Designing a nanobody against nucleoid-associated protein E7401_02585

The surface covered by this nanobody is a helical stretch of nucleoid-associated protein E7401_02585, from a Terrabacteria group organism, together with two nearby loops. The helix mixes charged and nonpolar side chains, one loop is rich in aspartate, and the other presents a run of glycines. All structures here are models, and every effect on binding is computed from them rather than measured.

Target sequence, which may represent a single domain: MAKGGFPKGMGNMGGMGGNMNQMLKQAKKMQEQMLKMQEEMEEKVYEASSGGGAVSVKISGKRELQEIIIKPEVVDPDDVEMLQDLIMAAVNEGMRKADASSADEMSKLTGGLNIPGLF

Starting nanobody sequence: QVQLQESGGGLVQPGGSLRLSCAASGSISSIGTMGWYRQAPGKQRELVAAISRSGRLIYADSVKGRFTISRDNAKNTVYLQMNSLKPEDTAVYYCTALVRADGRLYWGQGTQVTVSS

Computed backbone of the complex, before any changes:
């Protein structure tokens, strides 16, 4: 009983341990895929503009402002309000594009599953 | 959380005039620059005019001298007087407003302007 049941009990517990090892391998693979996705997204550049192109920007996937181009027609040292509004609008739109693209790609990778400990 | 309501579009003969209006409602406590964009069939959306809260103006070259933008800050309303209209002005006209509290540019649903004989 003890030795015979113990190997059968070990087999049953080994089956539980095998399921845990498969879950760990799946989580590790998912983590590797997410790291590769993050690297690819960081290389992307998002363009946005405001005021009909009076202010245009390039925002990286790292959320860094890489380029800003401002047309002289919106630069007035006596009234900076329009320039401030246009800069704010262009930069925030670029940031939102980057966020939306990152969320879409992450959703595709996870399939909508919540995997404990992965994030 | 800001809604923009355009009005005043329609069908007009070449050389005619229209006046567009756009009132902002909702969370309007910090509206900054307001403006008008247009999109003709098969074309990219383009700026027509913008006006800051302090009254600074910009116009697209194609409408200078024909269109006049103005605003009533107390009503959070922007206007576009369109004179000497041409068939090339045919487009959907969109009102815009920057809301400083969230840093977003909001858009109306658009109003059709058609200049045709």
């Amino acid at each position: 009983m003890a030795k015979g049941g113990f190997p059968k009990g070990m087999g049953n517990m080994g089956g539980m341990g095998g399921n845990m090892n498969q879950m760990l391998k799946q989580a590790k693979k998912m983590q590797e895929q997410m790291l590769k996705m993050q690297e690819e997204m960081e290389e992307k550049v998002y363009e946005a503009s405001s005021g009909g192109g009076a202010v245009s920007v390039k925002i990286s996937g790292k959320r860094e402002l890489q380029e800003i181009i401002i047309k002289p027609e919106v630069v007035d040292p006596d009234d900076v309000e329009m320039l401030q509004d246009l800069i704010m609008a262009a930069v925030n739109e670029g940031m939102r594009k980057a966020d939306a693209s990152s969320a879409d790609e992450m959703s595709k990778l996870t399939g909508g599953l919540n995997i404990p400990g992965l994030f | 959380q800001v809604q923009l309501q355009e009005s005043g579009g329609g069908l007009v003969q070449p050389g005619g005039s229209l006046r567009l209006s756009c009132a902002a409602s909702g969370s309007i406590s910090s509206i900054g620059t307001m403006g008008w964009y247009r999109q003709a069939p098969g074309k990219q959306r383009e700026l027509v005019a913008a006006i800051s809260r302090s009254g600074r103006l910009i116009y697209a070259d194609s409408v200078k001298g024909r269109f006049t933008i103005s605003r009533d800050n107390a009503k959070n309303t922007v206007y576009l007087q369109m004179n000497s209209l041409k068939p090339e002005d045919t487009a959907v006209y969109y009102c815009t407003a920057l809301v400083r509290a969230d840093g977003r540019l909001y858009w109306g649903q658009g109003t059709q302007v058609t200049v045709s004989s």

Residues are numbered sequentially along each chain, not by an antibody convention. Each variant is built on the baseline, the best design up to that point, and is compared with it.

The first mutation, Gly32Leu in the nanobody's CDR1, is expected to reduce affinity sharply. Gly32 only grazes the target's Asp85, and with leucine there the complex cannot be modeled with confidence. Glycine may be needed for its small size or for the backbone shapes it allows. The starting design remains the baseline.

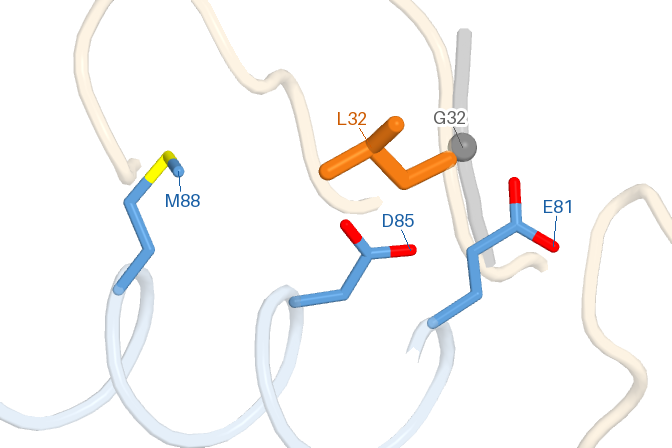
Gly32Leu, overlaid on the earlier design's pose near target Glu81, Asp85 and Met88, with the old side chain in gray, the new one in orange and target residues in blue. Each close-up shows one of several predicted models, with close polar atoms joined by dashes; only those that persist from model to model count as bonds in the text.

Ile51Tyr, in CDR2, scores far below the baseline. The isoleucine makes only slight contact with target Met82, and the tyrosine variant has no reliable binding pose. So small a contact does not explain the loss; the larger ring may disturb the nanobody's own packing beneath the loop.

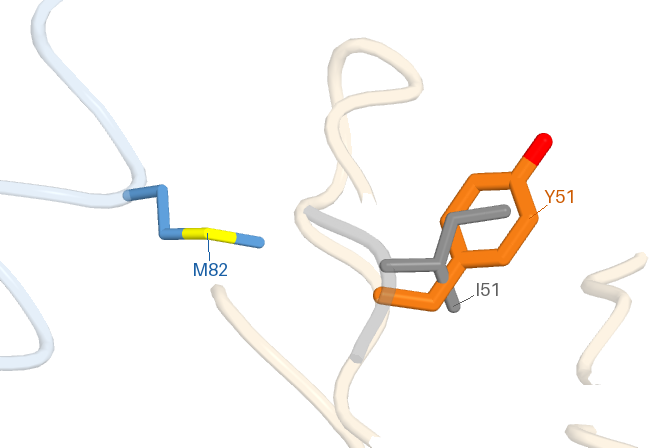
Ile51Tyr beside target Met82.

The double variant Thr33Ile/Leu98Tyr is a better predicted binder. In CDR1, Thr33 packs against target Met82 and Asp85 and hydrogen bonds to Asp85 through both side chain and backbone. Isoleucine keeps the backbone bond and packs against Asp85 and Leu86. In CDR3, Tyr98 retains the leucine's contacts with target Asp85 and Ala89 and also reaches Met88. Nearby, the nanobody's Arg56 takes over from its Ile58 in touching Met82, and its Gly103 gains a backbone bond to target Arg96. Broader nonpolar coverage of the helix plausibly outweighs the lost hydroxyl, though neither mutation can be credited alone. Both enter the baseline.

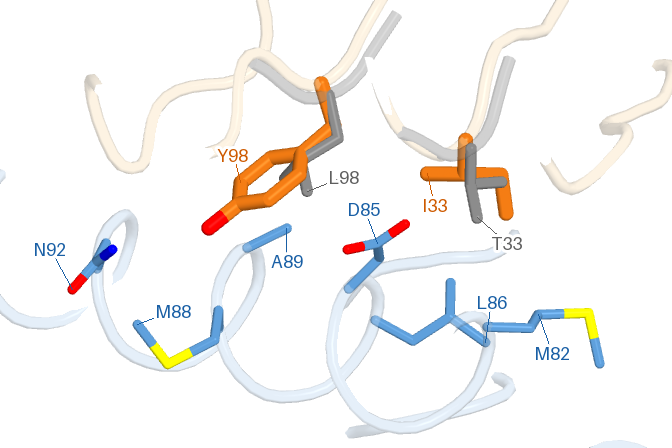
Thr33Ile/Leu98Tyr with target Met82, Asp85, Leu86, Met88 and Ala89.

Ile33Lys is predicted to weaken binding greatly. Where isoleucine bonds to target Asp85 through its backbone and rests on Leu86, lysine yields no dependable model of the complex. A positive charge might seem suited to Asp85, but the site is partly nonpolar and appears to prefer a compact, uncharged residue such as threonine or isoleucine.

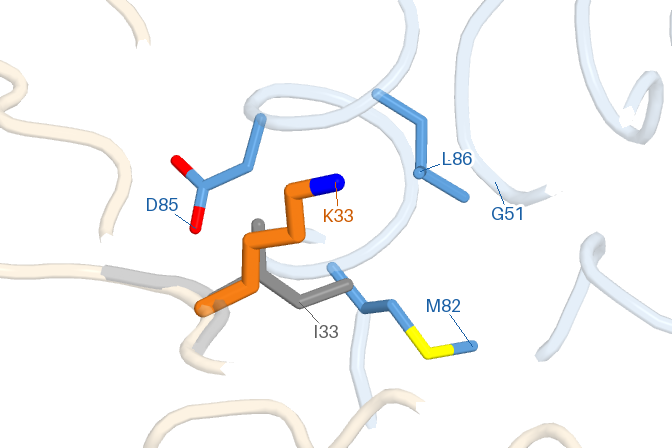
Ile33Lys, overlaid on the earlier design's pose near target Met82, Asp85 and Leu86.

Ser54Asn/Arg56Ile, a pair in CDR2, gives a poorer predicted binder. Asn54 preserves the serine's hydrogen bond to target Asp79 and adds packing there. Ile56 still touches Asp79 and Met82, but loses the arginine's salt bridges to Asp76 and Asp78. A purely nonpolar side chain may sit poorly beside this acidic loop, although the two mutations cannot be separated.

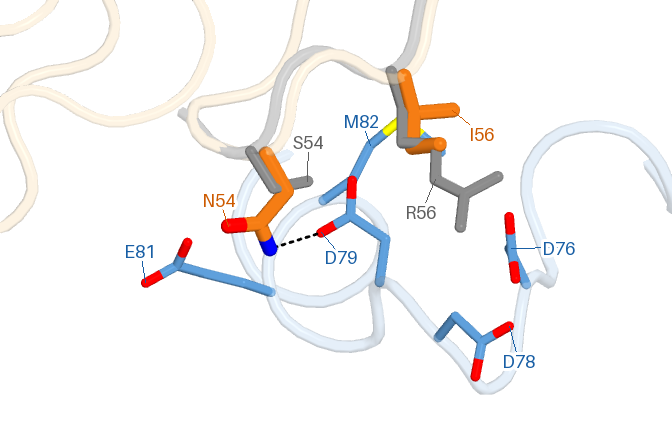
Ser54Asn/Arg56Ile with target Asp76, Asp78, Asp79 and Met82.

With Ser52Val, also in CDR2, the design scores far below the baseline. Ser52 now hydrogen bonds to target Asp79 while packing against Met82, and the valine variant settles into no convincing pose. Valine lacks the hydroxyl and adds a branch, and either difference could matter in a close fit.

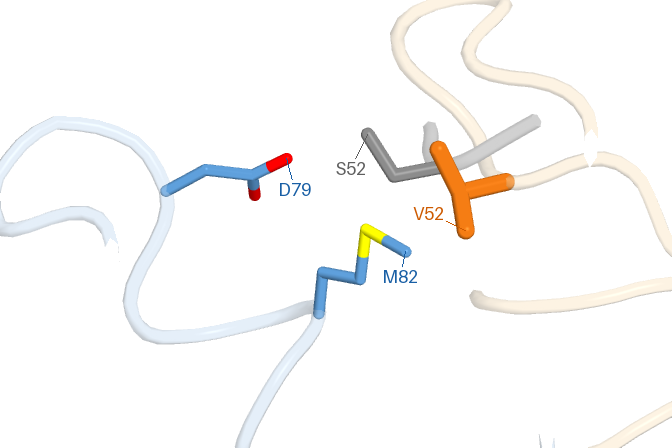
Ser52Val near target Asp79 and Met82.

Tyr98Ser/Asp102Gly, in CDR3, is expected to reduce affinity severely. Tyr98 covers target Asp85, Met88 and Ala89, whereas Asp102 merely brushes Arg96. The variant cannot be placed confidently on the target. Losing the ring's broad contact is a likely cause, but the glycine could also loosen the loop.

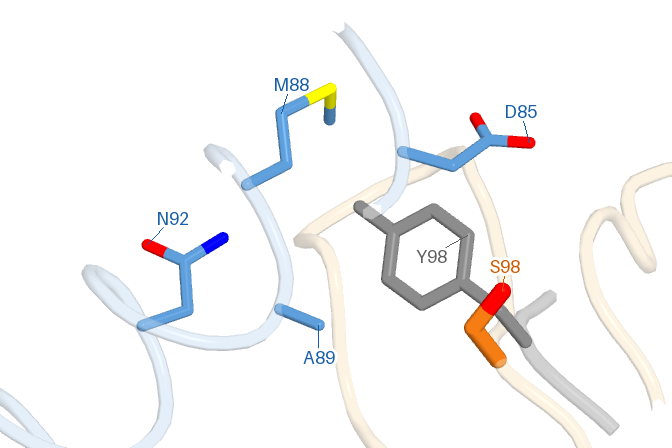
Tyr98Ser with target Asp85, Met88, Ala89 and Asn92.

Ser54Arg is expected to enhance affinity. The serine's hydrogen bond to target Asp79 gives way to packing against that residue and a hydrogen bond to the backbone of Asp78. The longer side chain seems to lie along the acidic loop, where a positive charge is compatible, although no salt bridge appears. Arg54 joins the baseline.

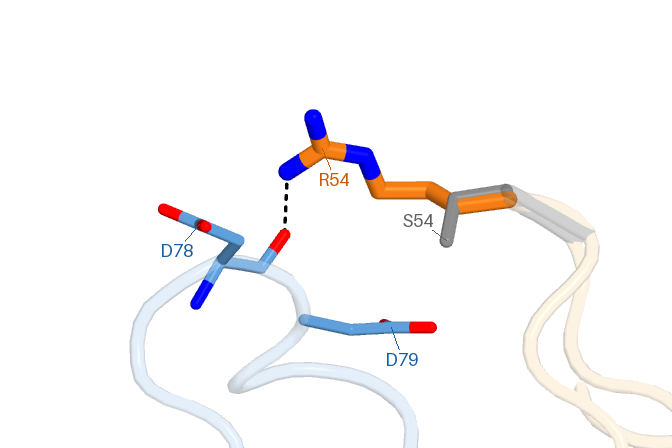
Ser54Arg beside target Asp78 and Asp79.

Arg56Ser scores above this new baseline. Arg56 forms a salt bridge with target Asp76, bonds to the backbone of Glu73 and packs against Met82. Serine keeps only the Met82 contact and adds a hydrogen bond to Asp79. The salt bridge is therefore dispensable, at least with Arg54 present. A short, fixed hydrogen bond may be worth more than an exposed ion pair made by a flexible chain, and it is one that isoleucine could not offer. Ser56 is carried forward.

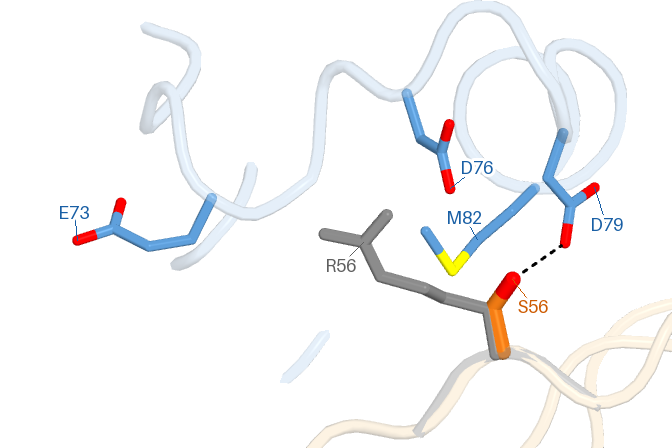
Arg56Ser with target Glu73, Asp76, Asp79 and Met82.

The CDR3 variant Arg100Phe/Arg104Gly is a much poorer predicted binder. Arg100 forms salt bridges with target Glu81 and Asp85, one helical turn apart, while Arg104 hardly meets Arg96. Without the two arginines, no trustworthy pose emerges. The contacts point to Arg100 as the greater loss, though a contribution from the glycine cannot be excluded.

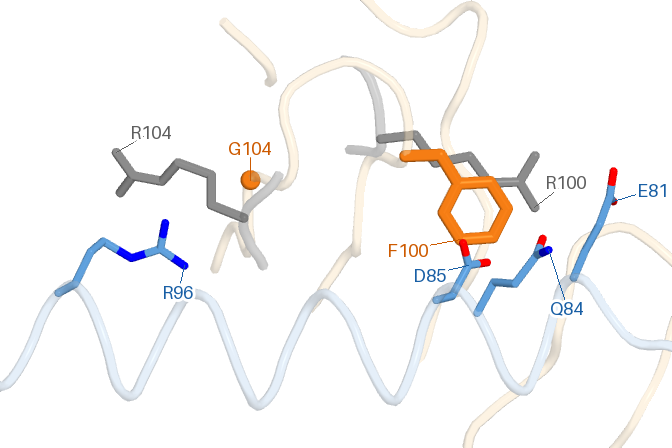
Arg100Phe/Arg104Gly, overlaid on the earlier design's pose near target Glu81, Asp85 and Arg96.

Arg100Leu/Gly103Arg is predicted to weaken binding substantially. Leu100 loses both salt bridges and only skims target Asp85. Arg103 keeps the glycine's backbone bond to Asn92 and adds packing on Met88, and framework residue Tyr37 bonds to the backbone of target Gly51. These additions evidently do not compensate. Both variants lacking Arg100 fare badly, which suggests that its charge matters, although each carries a second mutation.

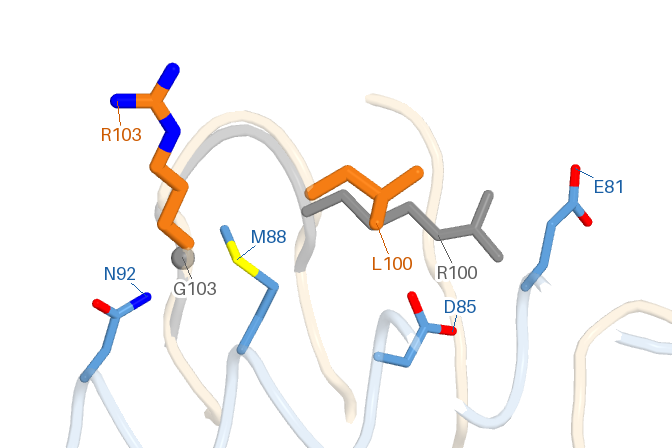
Arg100Leu/Gly103Arg with target Glu81, Asp85, Met88 and Asn92.

Leu57Thr, in CDR2, leaves predicted affinity essentially unchanged. Neither side chain makes a lasting contact with the target, so the position probably has little role in recognition. A backbone bond appears between the nanobody's Asp102 and target Arg96, without evident benefit. The baseline keeps Leu57.

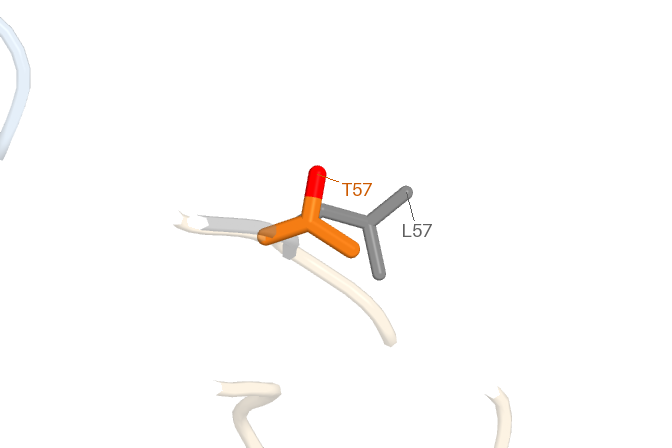
Leu57Thr, with no target residue near enough to be drawn.

Gly103Asp scores below the baseline. The backbone hydrogen bond from this position shifts from target Asn92 to Arg96, and the nanobody's Arg53 gains a salt bridge with Glu81. The new aspartate forms no salt bridge of its own, despite the nearby Arg96. Adding a side chain may alter how the CDR3 turn sits on the helix.

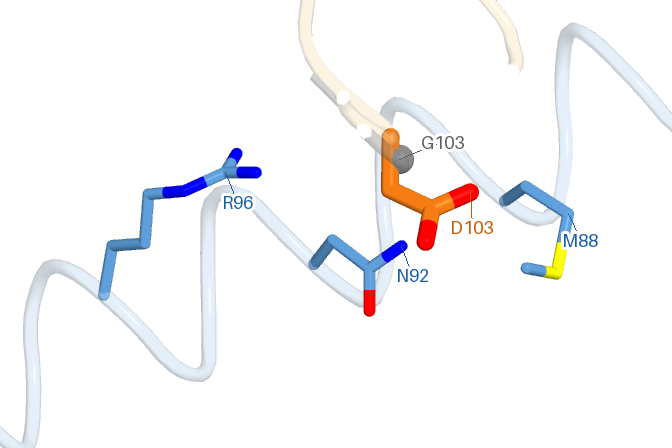
Gly103Asp near target Met88, Asn92 and Arg96.

Leu105Ile, in CDR3, scores about level with the baseline. Leucine has no consistent contact with the target, while isoleucine packs against Ala89. This small nonpolar contact seems to add little, and the mutation is not retained.

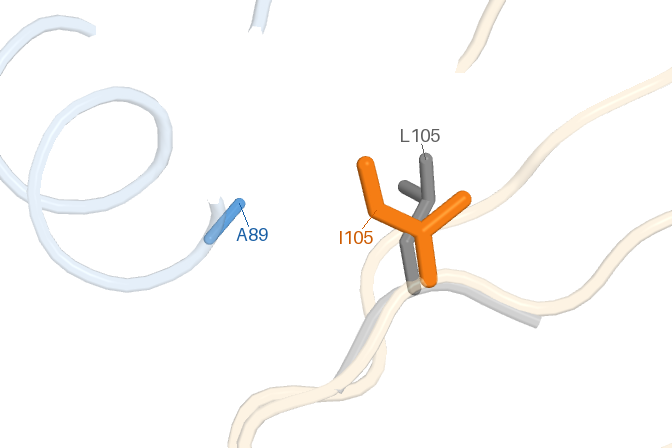
Leu105Ile beside target Ala89.

Ser52Trp is expected to reduce affinity greatly. Tryptophan packs against target Met82 and Leu86 and hydrogen bonds to Asp85, but gives up the serine's bond to Asp79. At the same time, the nanobody's Ile33 loses both its backbone bond to Asp85 and its contact with Leu86. The large ring appears to displace a neighbor from the helix. Together with the valine result, this suggests that position 52 needs a small polar residue.

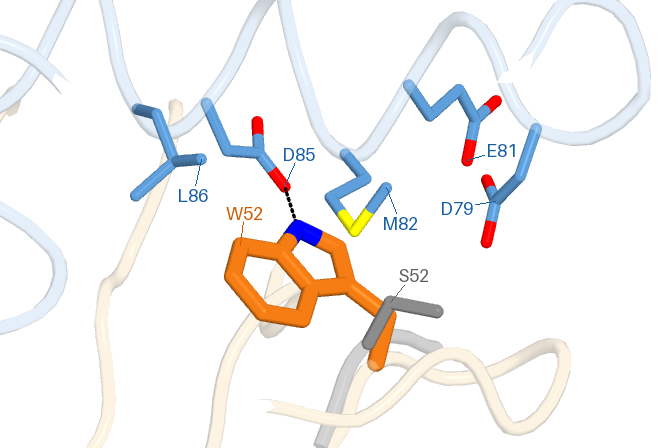
Ser52Trp with target Asp79, Met82, Asp85 and Leu86.

Ile58Val/Arg104Trp makes a poorer predicted binder. In CDR2, Ile58 packs against target Val74, whereas the shorter valine only grazes Val74 and Gly51. In CDR3, Trp104 packs against Arg96, which the arginine scarcely reached. The loosened contact at Val74 may cost more than the tryptophan supplies, but either mutation could be responsible.

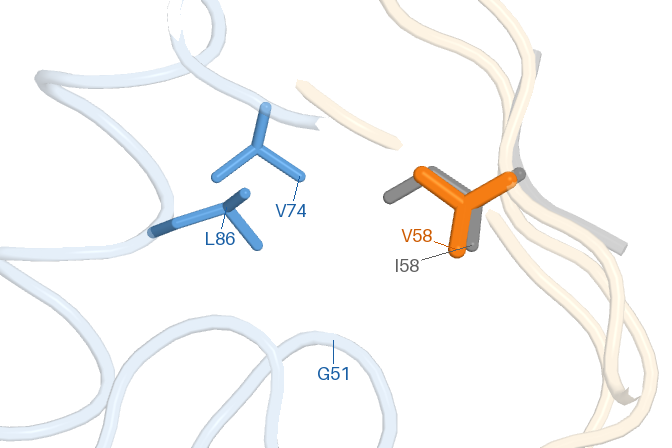
Ile58Val near target Gly51, Val74 and Leu86.

Arg54Gln has no clear effect on predicted binding. Glutamine still packs against target Asp79, though it loses the bond to the Asp78 backbone. Neither that bond nor the positive charge seems essential, so the earlier gain over serine may come from a longer polar side chain lying against Asp79. Arg54 stays in the baseline.

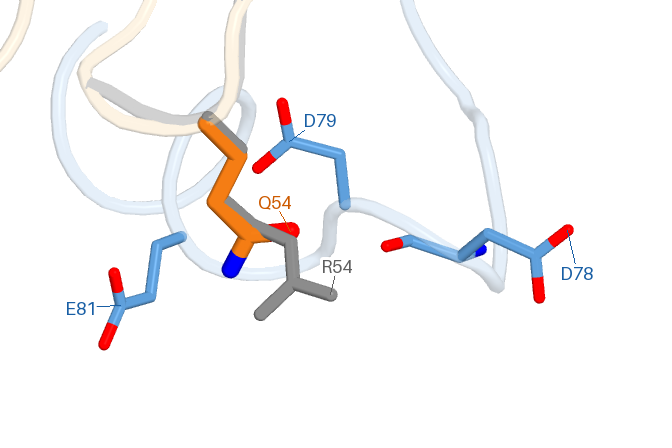
Arg54Gln with target Asp78, Asp79 and Glu81.

Gly103Thr/Leu105Trp is predicted to weaken binding. Thr103 packs against target Asn92 and bonds to Arg96 through its side chain and backbone, but loses the glycine's backbone bond to Asn92. Trp105 reaches Ala89, and the nanobody's Ile33 and Arg100 add packing on Met82 and Asp85, respectively. The added contacts do not account for the decline. Every replacement of Gly103 has accompanied a loss, even the arginine that kept the Asn92 bond, so the turn may favor glycine itself; only the aspartate tests this alone.

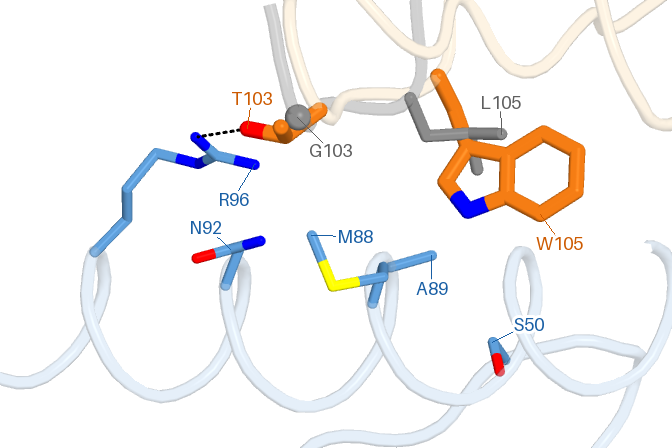
Gly103Thr/Leu105Trp with target Ala89, Asn92 and Arg96.

The best design overall carries Thr33Ile/Ser54Arg/Arg56Ser/Leu98Tyr. It is a much better predicted binder than the starting nanobody, although confidence in its modeled interface is only moderate.

Final nanobody sequence: QVQLQESGGGLVQPGGSLRLSCAASGSISSIGIMGWYRQAPGKQRELVAAISRRGSLIYADSVKGRFTISRDNAKNTVYLQMNSLKPEDTAVYYCTAYVRADGRLYWGQGTQVTVSS

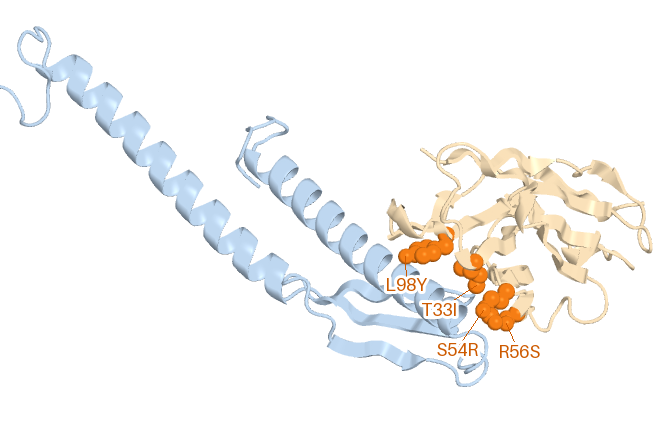
The final complex, with the target in pale blue, the nanobody in pale orange and the side chains that differ from the start as orange spheres.

On the target's helix, the predictions favor a binder that combines nonpolar coverage with a well-placed positive charge. A compact, uncharged residue such as Ile33 packs against target Leu86 while its backbone bonds to Asp85. A large side chain such as Tyr98 covers Asp85 and Ala89, and Arg100 bridges Glu81 and Asp85. Glycine is preferred at nanobody position 103, where the backbone meets target Asn92, and at position 32.

Around target Asp79, the models favor polar groups: serines at nanobody positions 52 and 56 that bond to it while touching Met82, and a longer arginine or glutamine at 54. At the edge of the site, the nanobody's Ile58 rests on target Val74 and its framework Leu47 on Gly51 and Gly52. The predictions argue against added bulk at nanobody positions 32, 51 and 52, lysine at 33, and probably a small residue at 98 or a nonpolar one at 100. Extra contacts with target Ala89 or Arg96 bring no clear predicted gain, and new contacts are best avoided when they displace those already holding Asp79, Asp85 and Leu86.